# Nanobody swaps against a plasmid stabilization system protein

The target is a plasmid stabilization system protein from Methanoregulaceae.

Target sequence: MYQIRLSRRAEKDLAAIPREHRIHIEQRLEEFAAHPEARHDVVKVRDSPKVAPRYRMRIGEYRATFFIFRDILLIEIITIGKKKNFDY

Starting nanobody, numbered sequentially rather than by an antibody scheme: QWQLVESGGGLVQAGGSLRLSCTASGFTIEDLYVGWYRQTAGNEREWVALITIRDSTIYADSVKGRFTISRDNAKNTVYLQMNSLKPEDTAVYYCTAIDFIGPDTEYFYWGQGTPVTVSS

Modelled complex:
């Protein structure tokens, strides 16, 4: 059973999301933490260079990115947001 | 305008210790994920250690129990304490910092590397 922990950035991200969507996001993350072997909309994000594997879950219009620390059964949420929220 | 500068590498006998330092300038590391990876001759880069924004640490199996990553945000510096060094730890060690700007977007900061040689 994995424990979920939000980064400081992810806490701010989640606080900015309307309550209905926050509840849905939290439920999906808890489902993944409880049963990571089940079917989820999670992919490994391929980055260069590969410092550590990063994962992304799609939750409706939202995306959550996270690390998995398997040795301590921890999922650390890095960011939560919509793809359209980024301008370069 | 930004730099990550590694130091502390060198030649050391097997069983010895080294402490690597990596100091950032032009940006701050406090809200970033920082870590170390290494590259041996002819091999791909492998991660060594990572420290998160909340100071959780993760290590590659090959260094667990021997290496310790830490950081000092006031000095804008990350450290890698390497104990019980083995010849297979010989590599160029690189510091990195990662700013995750959003779910699809990150910015990487890279150092130039510091060579470490562990002799038998």
């Amino acid at each position: 059973m994995y424990q979920i922990r939000l980064s400081r950035r992810a806490e701010k991200d989640l606080a900015a999301i309307p309550r209905e969507h926050r509840i849905h996001i939290e439920q999906r993350l808890e489902e993944f933490a409880a049963h990571p072997e089940a079917r989820h909309d999670v992919v490994k994000v391929r980055d260069s260079p590969k410092v550590a594997p990063r994962y992304r879950m799609r939750i409706g219009e939202y995306r959550a990115t996270f690390f998995i620390f398997r040795d301590i059964l921890l999922i650390e949420i890095i960011t939560i947001g919509k793809k359209k929220n980024f301008d370069y | 305008q930004w730099q990550l500068v590694e130091s502390g590498g060198g030649l050391v006998q097997a069983g010895g210790s080294l402490r690597l330092s990596c100091t950032a300038s032009g940006f701050t590391i406090e809200d970033l994920y920082v870590g170390w990876y290494r590259q041996t001759a002819g091999n791909e880069r492998e991660w060594v250690a990572l420290i998160t924004i909340r100071d959780s640490t993760i290590y590659a199996d090959s260094v667990k129990g021997r290496f310790t990553i830490s950081r000092d945000n006031a000095k804008n510096t990350v450290y890698l304490q390497m104990n019980s060094l083995k010849p297979e730890d010989t590599a160029v060690y690189y510091c990195t910092a990662i700013d995750f700007i959003g779910p699809d977007t990150e910015y990487f900061y890279w150092g130039q590397g510091t060579p470490v040689t562990v002799s038998s």

Every structure and effect here is computed rather than measured, with effects drawn from comparing predicted interfaces.

## Step 1: Y33F, S56N and G102D

Together, Y33F, S56N and G102D seem not to matter for predicted binding. They remove a hydroxyl in CDR1, put an amide in CDR2 and replace a flexible CDR3 glycine with an acid. Neither design can be placed reliably on the target, so contacts offer no explanation. The starting sequence stays.

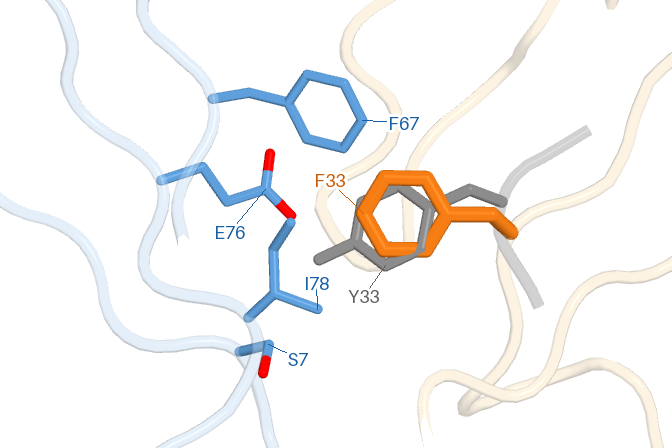
Y33F near target Ser7, Phe67, Glu76 and Ile78, with the old side chain in gray, the new one in orange and target residues in blue. In every panel, a dashed line is a polar contact in that particular model; the text follows the consensus of the predictions, so the two can differ.

## Step 2: P103D

Relative to the starting design, P103D weakens the predicted association. The swap frees the CDR3 backbone from proline's ring and adds a negative charge. With the binding orientation uncertain, neither change can be tied to the loss, and Pro103 stays.

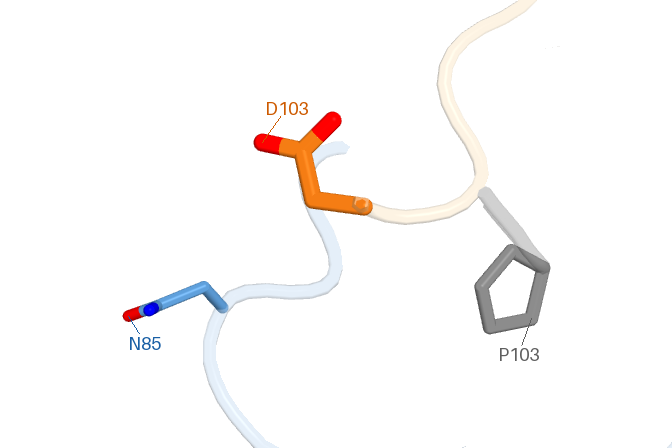
P103D near target Asn85, with the old binder laid onto the new pose.

## Step 3: E30D, I101Y and F108L

With E30D, I101Y and F108L, modelled binding comes out weaker than for the starting design. A CDR1 acid gets shorter, while CDR3 gains one aromatic ring and loses another. There is no dependable pose and no way to separate the three effects. All are dropped.

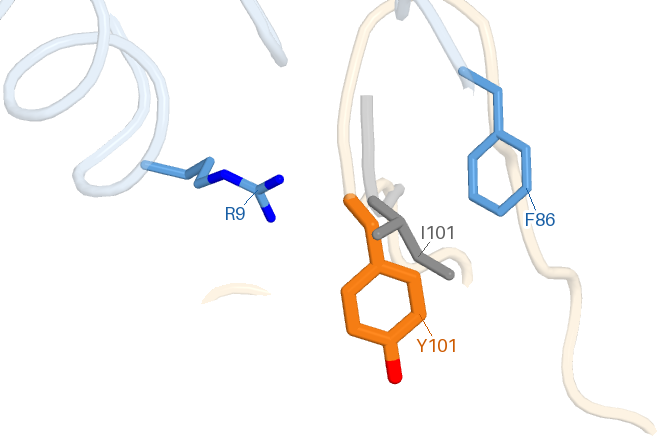
I101Y with target Arg9 and Phe86.

## Step 4: E106Q

E106Q seems to hurt predicted binding. Glutamine is about the size of glutamate, so this CDR3 swap mainly removes a negative charge. The complex is too uncertain to show what that charge does, and Glu106 stays.

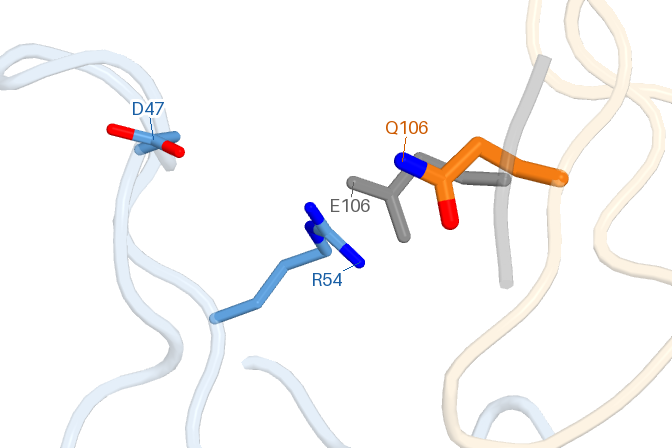
E106Q with target Asp47 and Arg54.

## Step 5: Y33K

The computed binding call for Y33K is a loss. An aromatic ring in CDR1 gives way to a flexible, positive side chain. That could be unwelcome on a target rich in arginine and lysine, but no trustworthy contacts back the idea. Tyr33 stays.

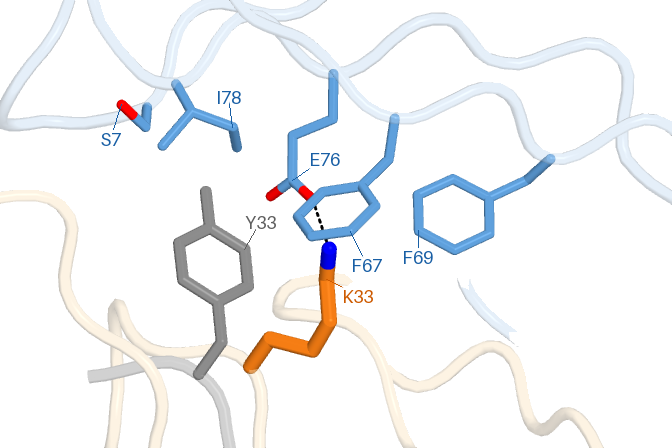
Y33K with target Ser7, Phe67, Phe69, Glu76 and Ile78.

## Step 6: E106K

E106K appears to hurt binding in the prediction. Reversing this CDR3 charge, like neutralizing it, fails to improve the starting design. The nanobody's placement remains unresolved, so the cause is unknown, and the swap is dropped.

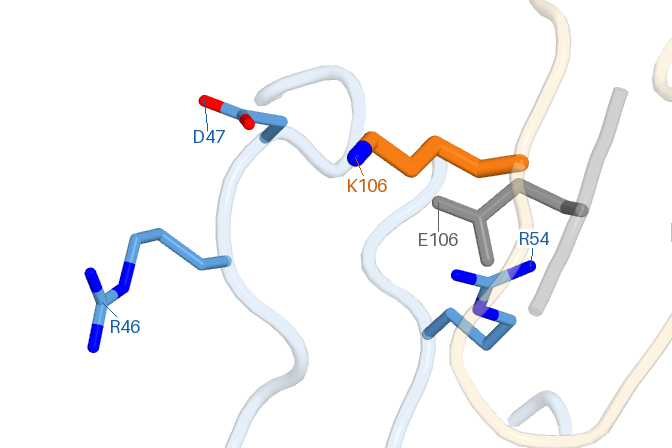
E106K with target Arg46, Asp47 and Arg54.

## Step 7: Y33F and E106R

Relative to the starting design, Y33F with E106R weakens the modelled association. This agrees with the other swaps that remove the binder's Glu106, although the missing CDR1 hydroxyl may also contribute. There is still no reliable interface to interpret, and the starting design remains the best design so far.

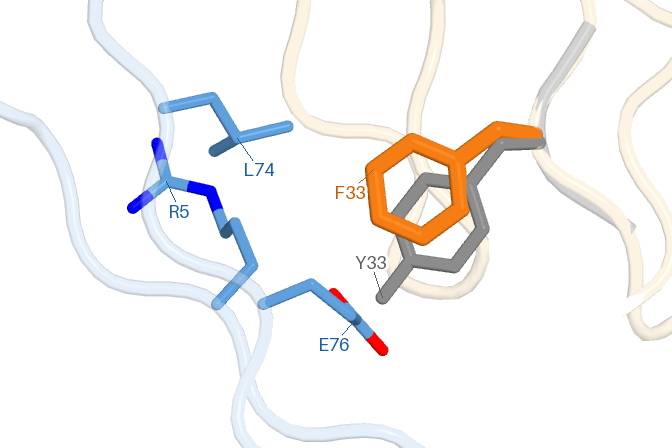
Y33F with target Arg5, Leu74 and Glu76, the old binder laid onto the new pose.

## Step 8: I53D and D104Y

With I53D and D104Y, predicted binding comes out far stronger than for the starting design, and the pose is now definite enough to read. In CDR2, Asp53 rests against target Ser7 and Arg8 and hydrogen bonds to the backbone of that arginine. In CDR3, Tyr104 hydrogen bonds to target Arg56 and Arg63 and lies against both, as well as target Lys83.

Target Arg8 sits at the start of a helix, where exposed backbone NH groups often welcome an aspartate and get nothing from an isoleucine. That may outweigh the like charge of nearby target Glu76. The swaps arrive together, so neither takes the credit alone, and both are carried forward.

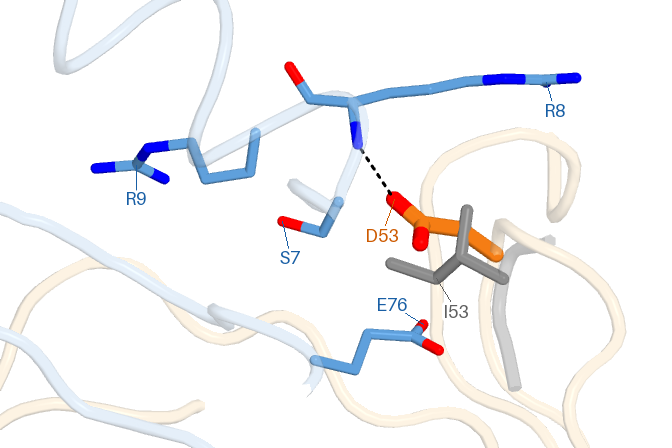
I53D with target Ser7, Arg8, Arg9 and Glu76.

## Step 9: P103D

P103D seems to hurt the predicted binding of the best design so far. Pro103 sits against target Arg63 and Gly81, whereas Asp103 forms a salt bridge with target Lys84, and the nanobody shifts. Binder Leu50 gains contact with target Phe69, but CDR1 loses the salt bridges from its Glu30 to target Arg8 and from its Asp31 to target Lys12. The new ion pair apparently does not repay the rearrangement, and Pro103 stays.

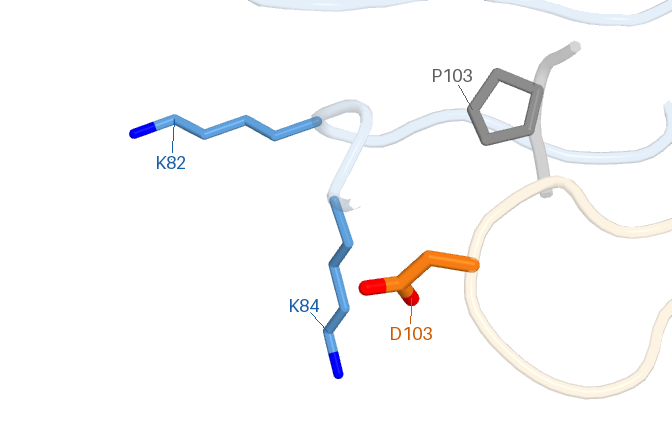
P103D with target Lys82 and Lys84, the old binder laid onto the new pose.

## Step 10: E106Q

The computed binding call for E106Q is a gain. Glu106 in CDR3 forms a salt bridge with target Arg54, while Gln106 only grazes that residue, so the contacts do not explain the improvement. The same swap is unfavorable in step 4, which suggests that a result from a poorly placed binder need not hold once it has a defined site. Gln106 is carried forward with Asp53 and Tyr104.

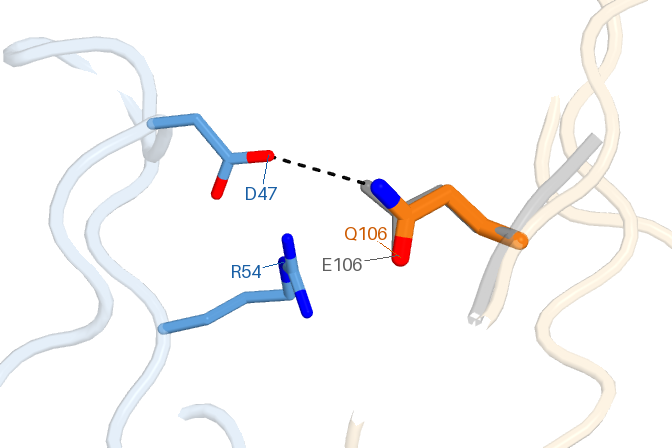
E106Q with target Asp47 and Arg54.

## Step 11: P103D

Made alongside the existing Gln106, P103D seems to hurt predicted binding badly. Proline's contacts with target Arg63 and Gly81 give way to a salt bridge with target Arg56 and a backbone hydrogen bond to target Arg54. Meanwhile binder Tyr104 loses both its hydrogen bond and its packing with target Arg56, and binder Ile101 loses its backbone bond to target Arg9. One reading is that Asp103 competes with its neighbor for the same arginine. The swap is dropped.

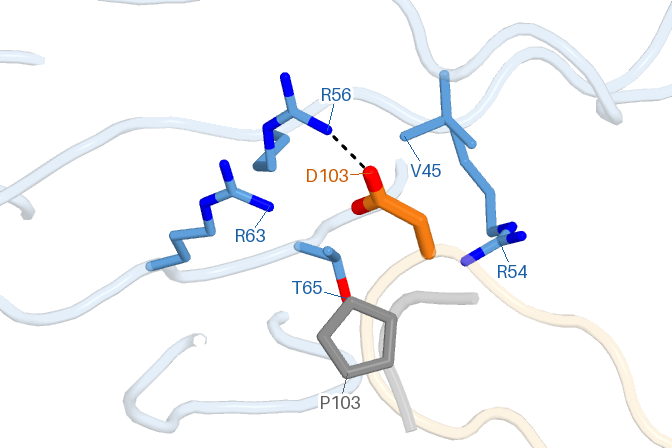
P103D with target Val45, Arg54, Arg56, Arg63 and Thr65, the old binder laid onto the new pose.

## Step 12: S56D

Relative to the best design so far, S56D weakens the predicted association. Ser56 in CDR2 hydrogen bonds to target Arg5 and Glu76 and touches target Phe69, whereas Asp56 hardly reaches Arg5. The pose moves, and target Glu76 loses binder Thr52 as a partner while gaining a hydrogen bond from binder Tyr33. A hydroxyl can donate a hydrogen bond to glutamate, but a carboxylate repels it, which may account for the move. Ser56 stays.

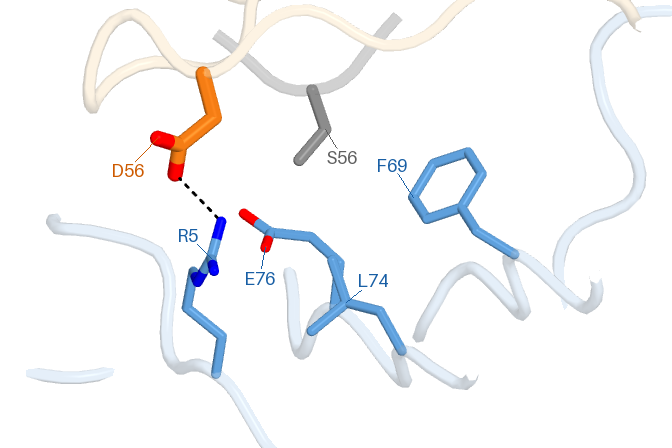
S56D with target Arg5, Phe69, Leu74 and Glu76.

## Step 13: T52S and Y104D

With T52S and Y104D, modelled binding comes out far weaker than for the best design so far. In CDR2, Ser52 keeps the hydrogen bond to target Glu76 but, lacking threonine's methyl group, no longer fits against that residue or target Phe67. In CDR3, Asp104 trades tyrosine's broad contact with target Arg56, Arg63 and Lys83 for a salt bridge to Arg56. Binder Ile58 also leaves target Val51. Lost packing at either swapped site could be responsible, and neither swap is kept.

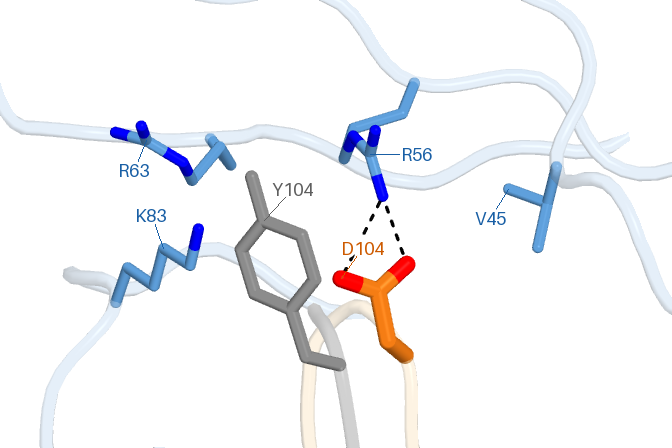
Y104D with target Val45, Arg56, Arg63 and Lys83.

## Step 14: G102D

G102D seems neutral for predicted binding. Gly102 in CDR3 only brushes target Arg9 and Thr79, while Asp102 reaches target Lys84 and forms a salt bridge. Binder Pro103 gains contact with target Thr79 and Ile80, but binder Tyr104 loses its hydrogen bond to target Arg56. The gains and the loss may simply cancel, and Gly102 stays.

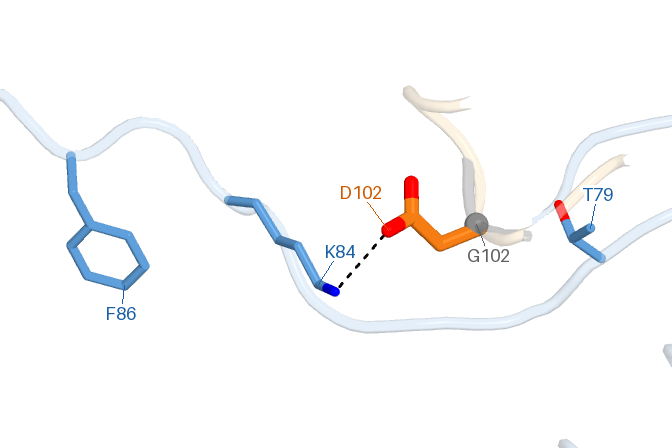
G102D with target Thr79, Lys84 and Phe86.

## Step 15: S56D, P103D and Y104D

The computed binding call for S56D, P103D and Y104D together is a gain. Where proline and tyrosine lay against the target's basic side chains, CDR3 now pairs with them by charge. Asp103 forms salt bridges with target Arg9 and Arg63 and a backbone hydrogen bond to target Arg54, while Asp104 pairs with target Arg56. In CDR2, Asp56 gives up serine's bonds to target Arg5 and Glu76 and finds no lasting partner.

The nanobody also shifts. Its Tyr33 leaves target Phe67 for Ser7 and Glu76, and its Trp47 leaves target Pro49 and Val51.

Each of these swaps has been part of a losing design, so the benefit appears to depend on the combination. Plausibly, adjacent aspartates can share the arginine cluster in a way that an aspartate beside a bulky tyrosine cannot. The contribution of binder Asp56 is not isolated. All three swaps are carried forward.

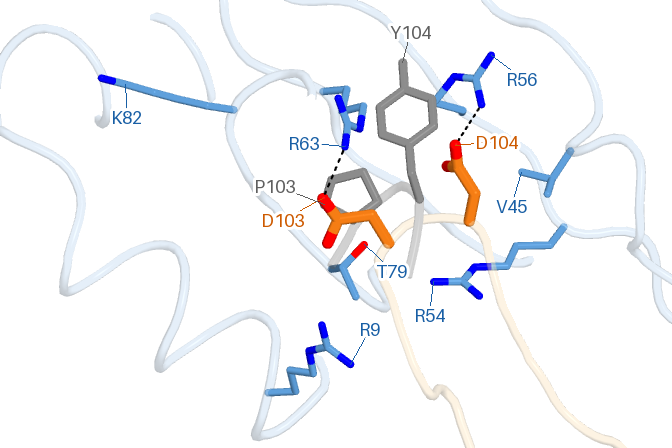
P103D and Y104D with target residues including Arg9, Arg54, Arg56 and Arg63.

## Step 16: G102D

G102D seems to help the predicted binding of the best design so far. Glycine and aspartate both make a backbone hydrogen bond to target Arg54, and the new side chain forms no salt bridge. Binder Ile101 gains a backbone bond to target Arg9, while binder Asp103 loses its own to target Arg54 and binder Tyr33 leaves target Ile78.

These exchanges do not clearly explain the gain. Aspartate may restrain the loop or add general attraction to the basic surface, but given the neutral result in step 14, any such benefit seems to need the rearranged interface. Asp102 is carried forward.

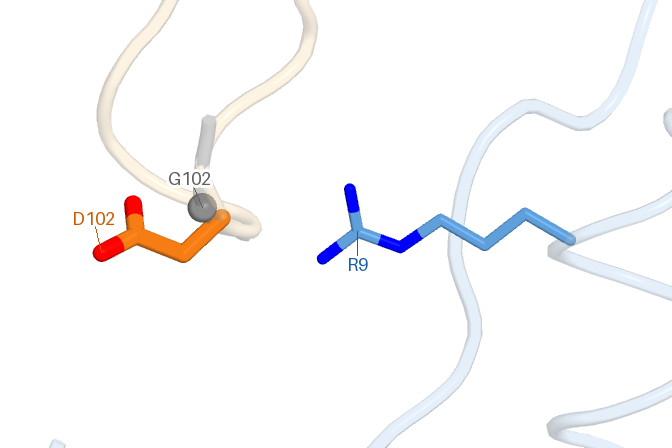
G102D with target Arg9.

## Step 17: D103P

Relative to the best design so far, D103P greatly weakens the predicted association. Proline makes a backbone hydrogen bond to target Arg54 but cannot replace aspartate's salt bridge with target Arg63, and binder Ile101 loses its backbone bond to target Arg9.

This reversal isolates position 103. Aspartate is strongly preferred in this acidic loop, although proline does better in steps 2, 9 and 11. Its value probably depends on the surrounding residues presenting it to target Arg63. Asp103 stays.

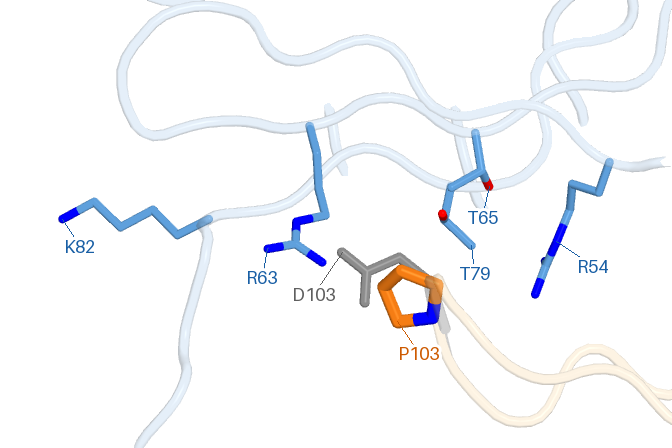
D103P with target Arg54, Arg63, Thr65, Thr79 and Lys82.

## Step 18: Y33L

With Y33L, modelled binding comes out far weaker than for the best design so far. Tyr33 in CDR1 lies against target Ser7 and Glu76 and hydrogen bonds to the glutamate. The shorter, nonpolar leucine touches target Phe67 instead, and the pose changes. CDR1 gains polar contacts with target Arg8 and Lys12, but framework residues Tyr37, Arg45 and Trp47 come away from target Ala52, Val51 and Phe69, respectively.

Tyrosine may therefore help hold the whole nanobody in register. Phenylalanine is never tried alone here, so the roles of ring and hydroxyl remain unseparated. Tyr33 stays.

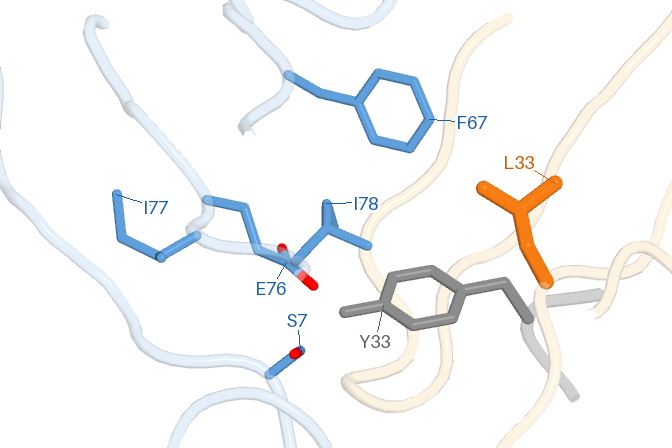
Y33L with target Ser7, Phe67, Glu76, Ile77 and Ile78.

## The design with I53D, S56D, G102D, P103D and E106Q

The best design overall comes from step 16. It is predicted to bind far better than the start, with a confidently modelled interface. Position 104 has returned to its original aspartate.

Final sequence: QWQLVESGGGLVQAGGSLRLSCTASGFTIEDLYVGWYRQTAGNEREWVALITDRDDTIYADSVKGRFTISRDNAKNTVYLQMNSLKPEDTAVYYCTAIDFIDDDTQYFYWGQGTPVTVSS

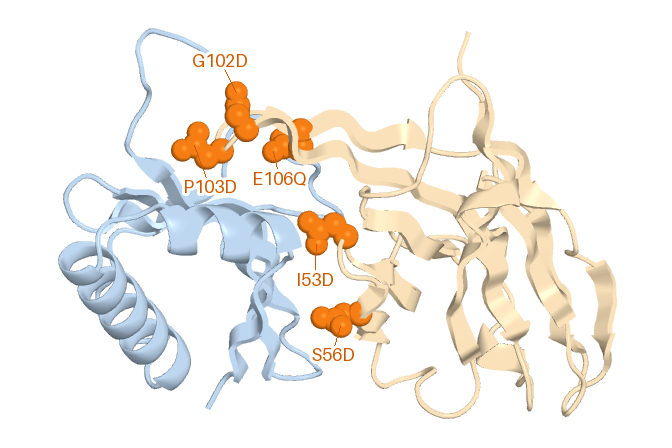
The whole final complex, with the target in pale blue, the binder in pale orange and side chains that differ from the start as orange spheres.

## What this target wants from a binder

The predictions favor an acidic CDR3 facing the target's arginines. Binder Asp103 pairs with target Arg63, and binder Asp104 with target Arg56 and Arg63, while the surrounding loop backbone hydrogen bonds to target Arg9 and Arg54. Aspartate at 102 helps within this arrangement. At 106, neutral glutamine is favored over glutamate once the pose is defined.

Outside CDR3, the predictions favor tyrosine at 33, reaching target Glu76. The preferred designs also place a short hydrogen bond acceptor, Asp53, against the backbone of target Arg8 and Arg9, though its effect is never isolated. Nonpolar contacts complete the modelled interface: binder Ile98 and Phe100 meet target Phe67, binder Trp47, Leu50 and Ile58 surround target Phe69, and binder Phe108 and Trp110 cover target Pro49, Val51 and Ala52. None of these nonpolar positions is tested individually.

The predictions argue against leucine or lysine at 33, proline at 103 within the acidic loop, and trimming Thr52 and Tyr104 together. They also disfavor introducing aspartate alone at 56 or 103. A new salt bridge is not enough on this target, and added charges are favored when the neighboring residues and the overall pose accommodate them.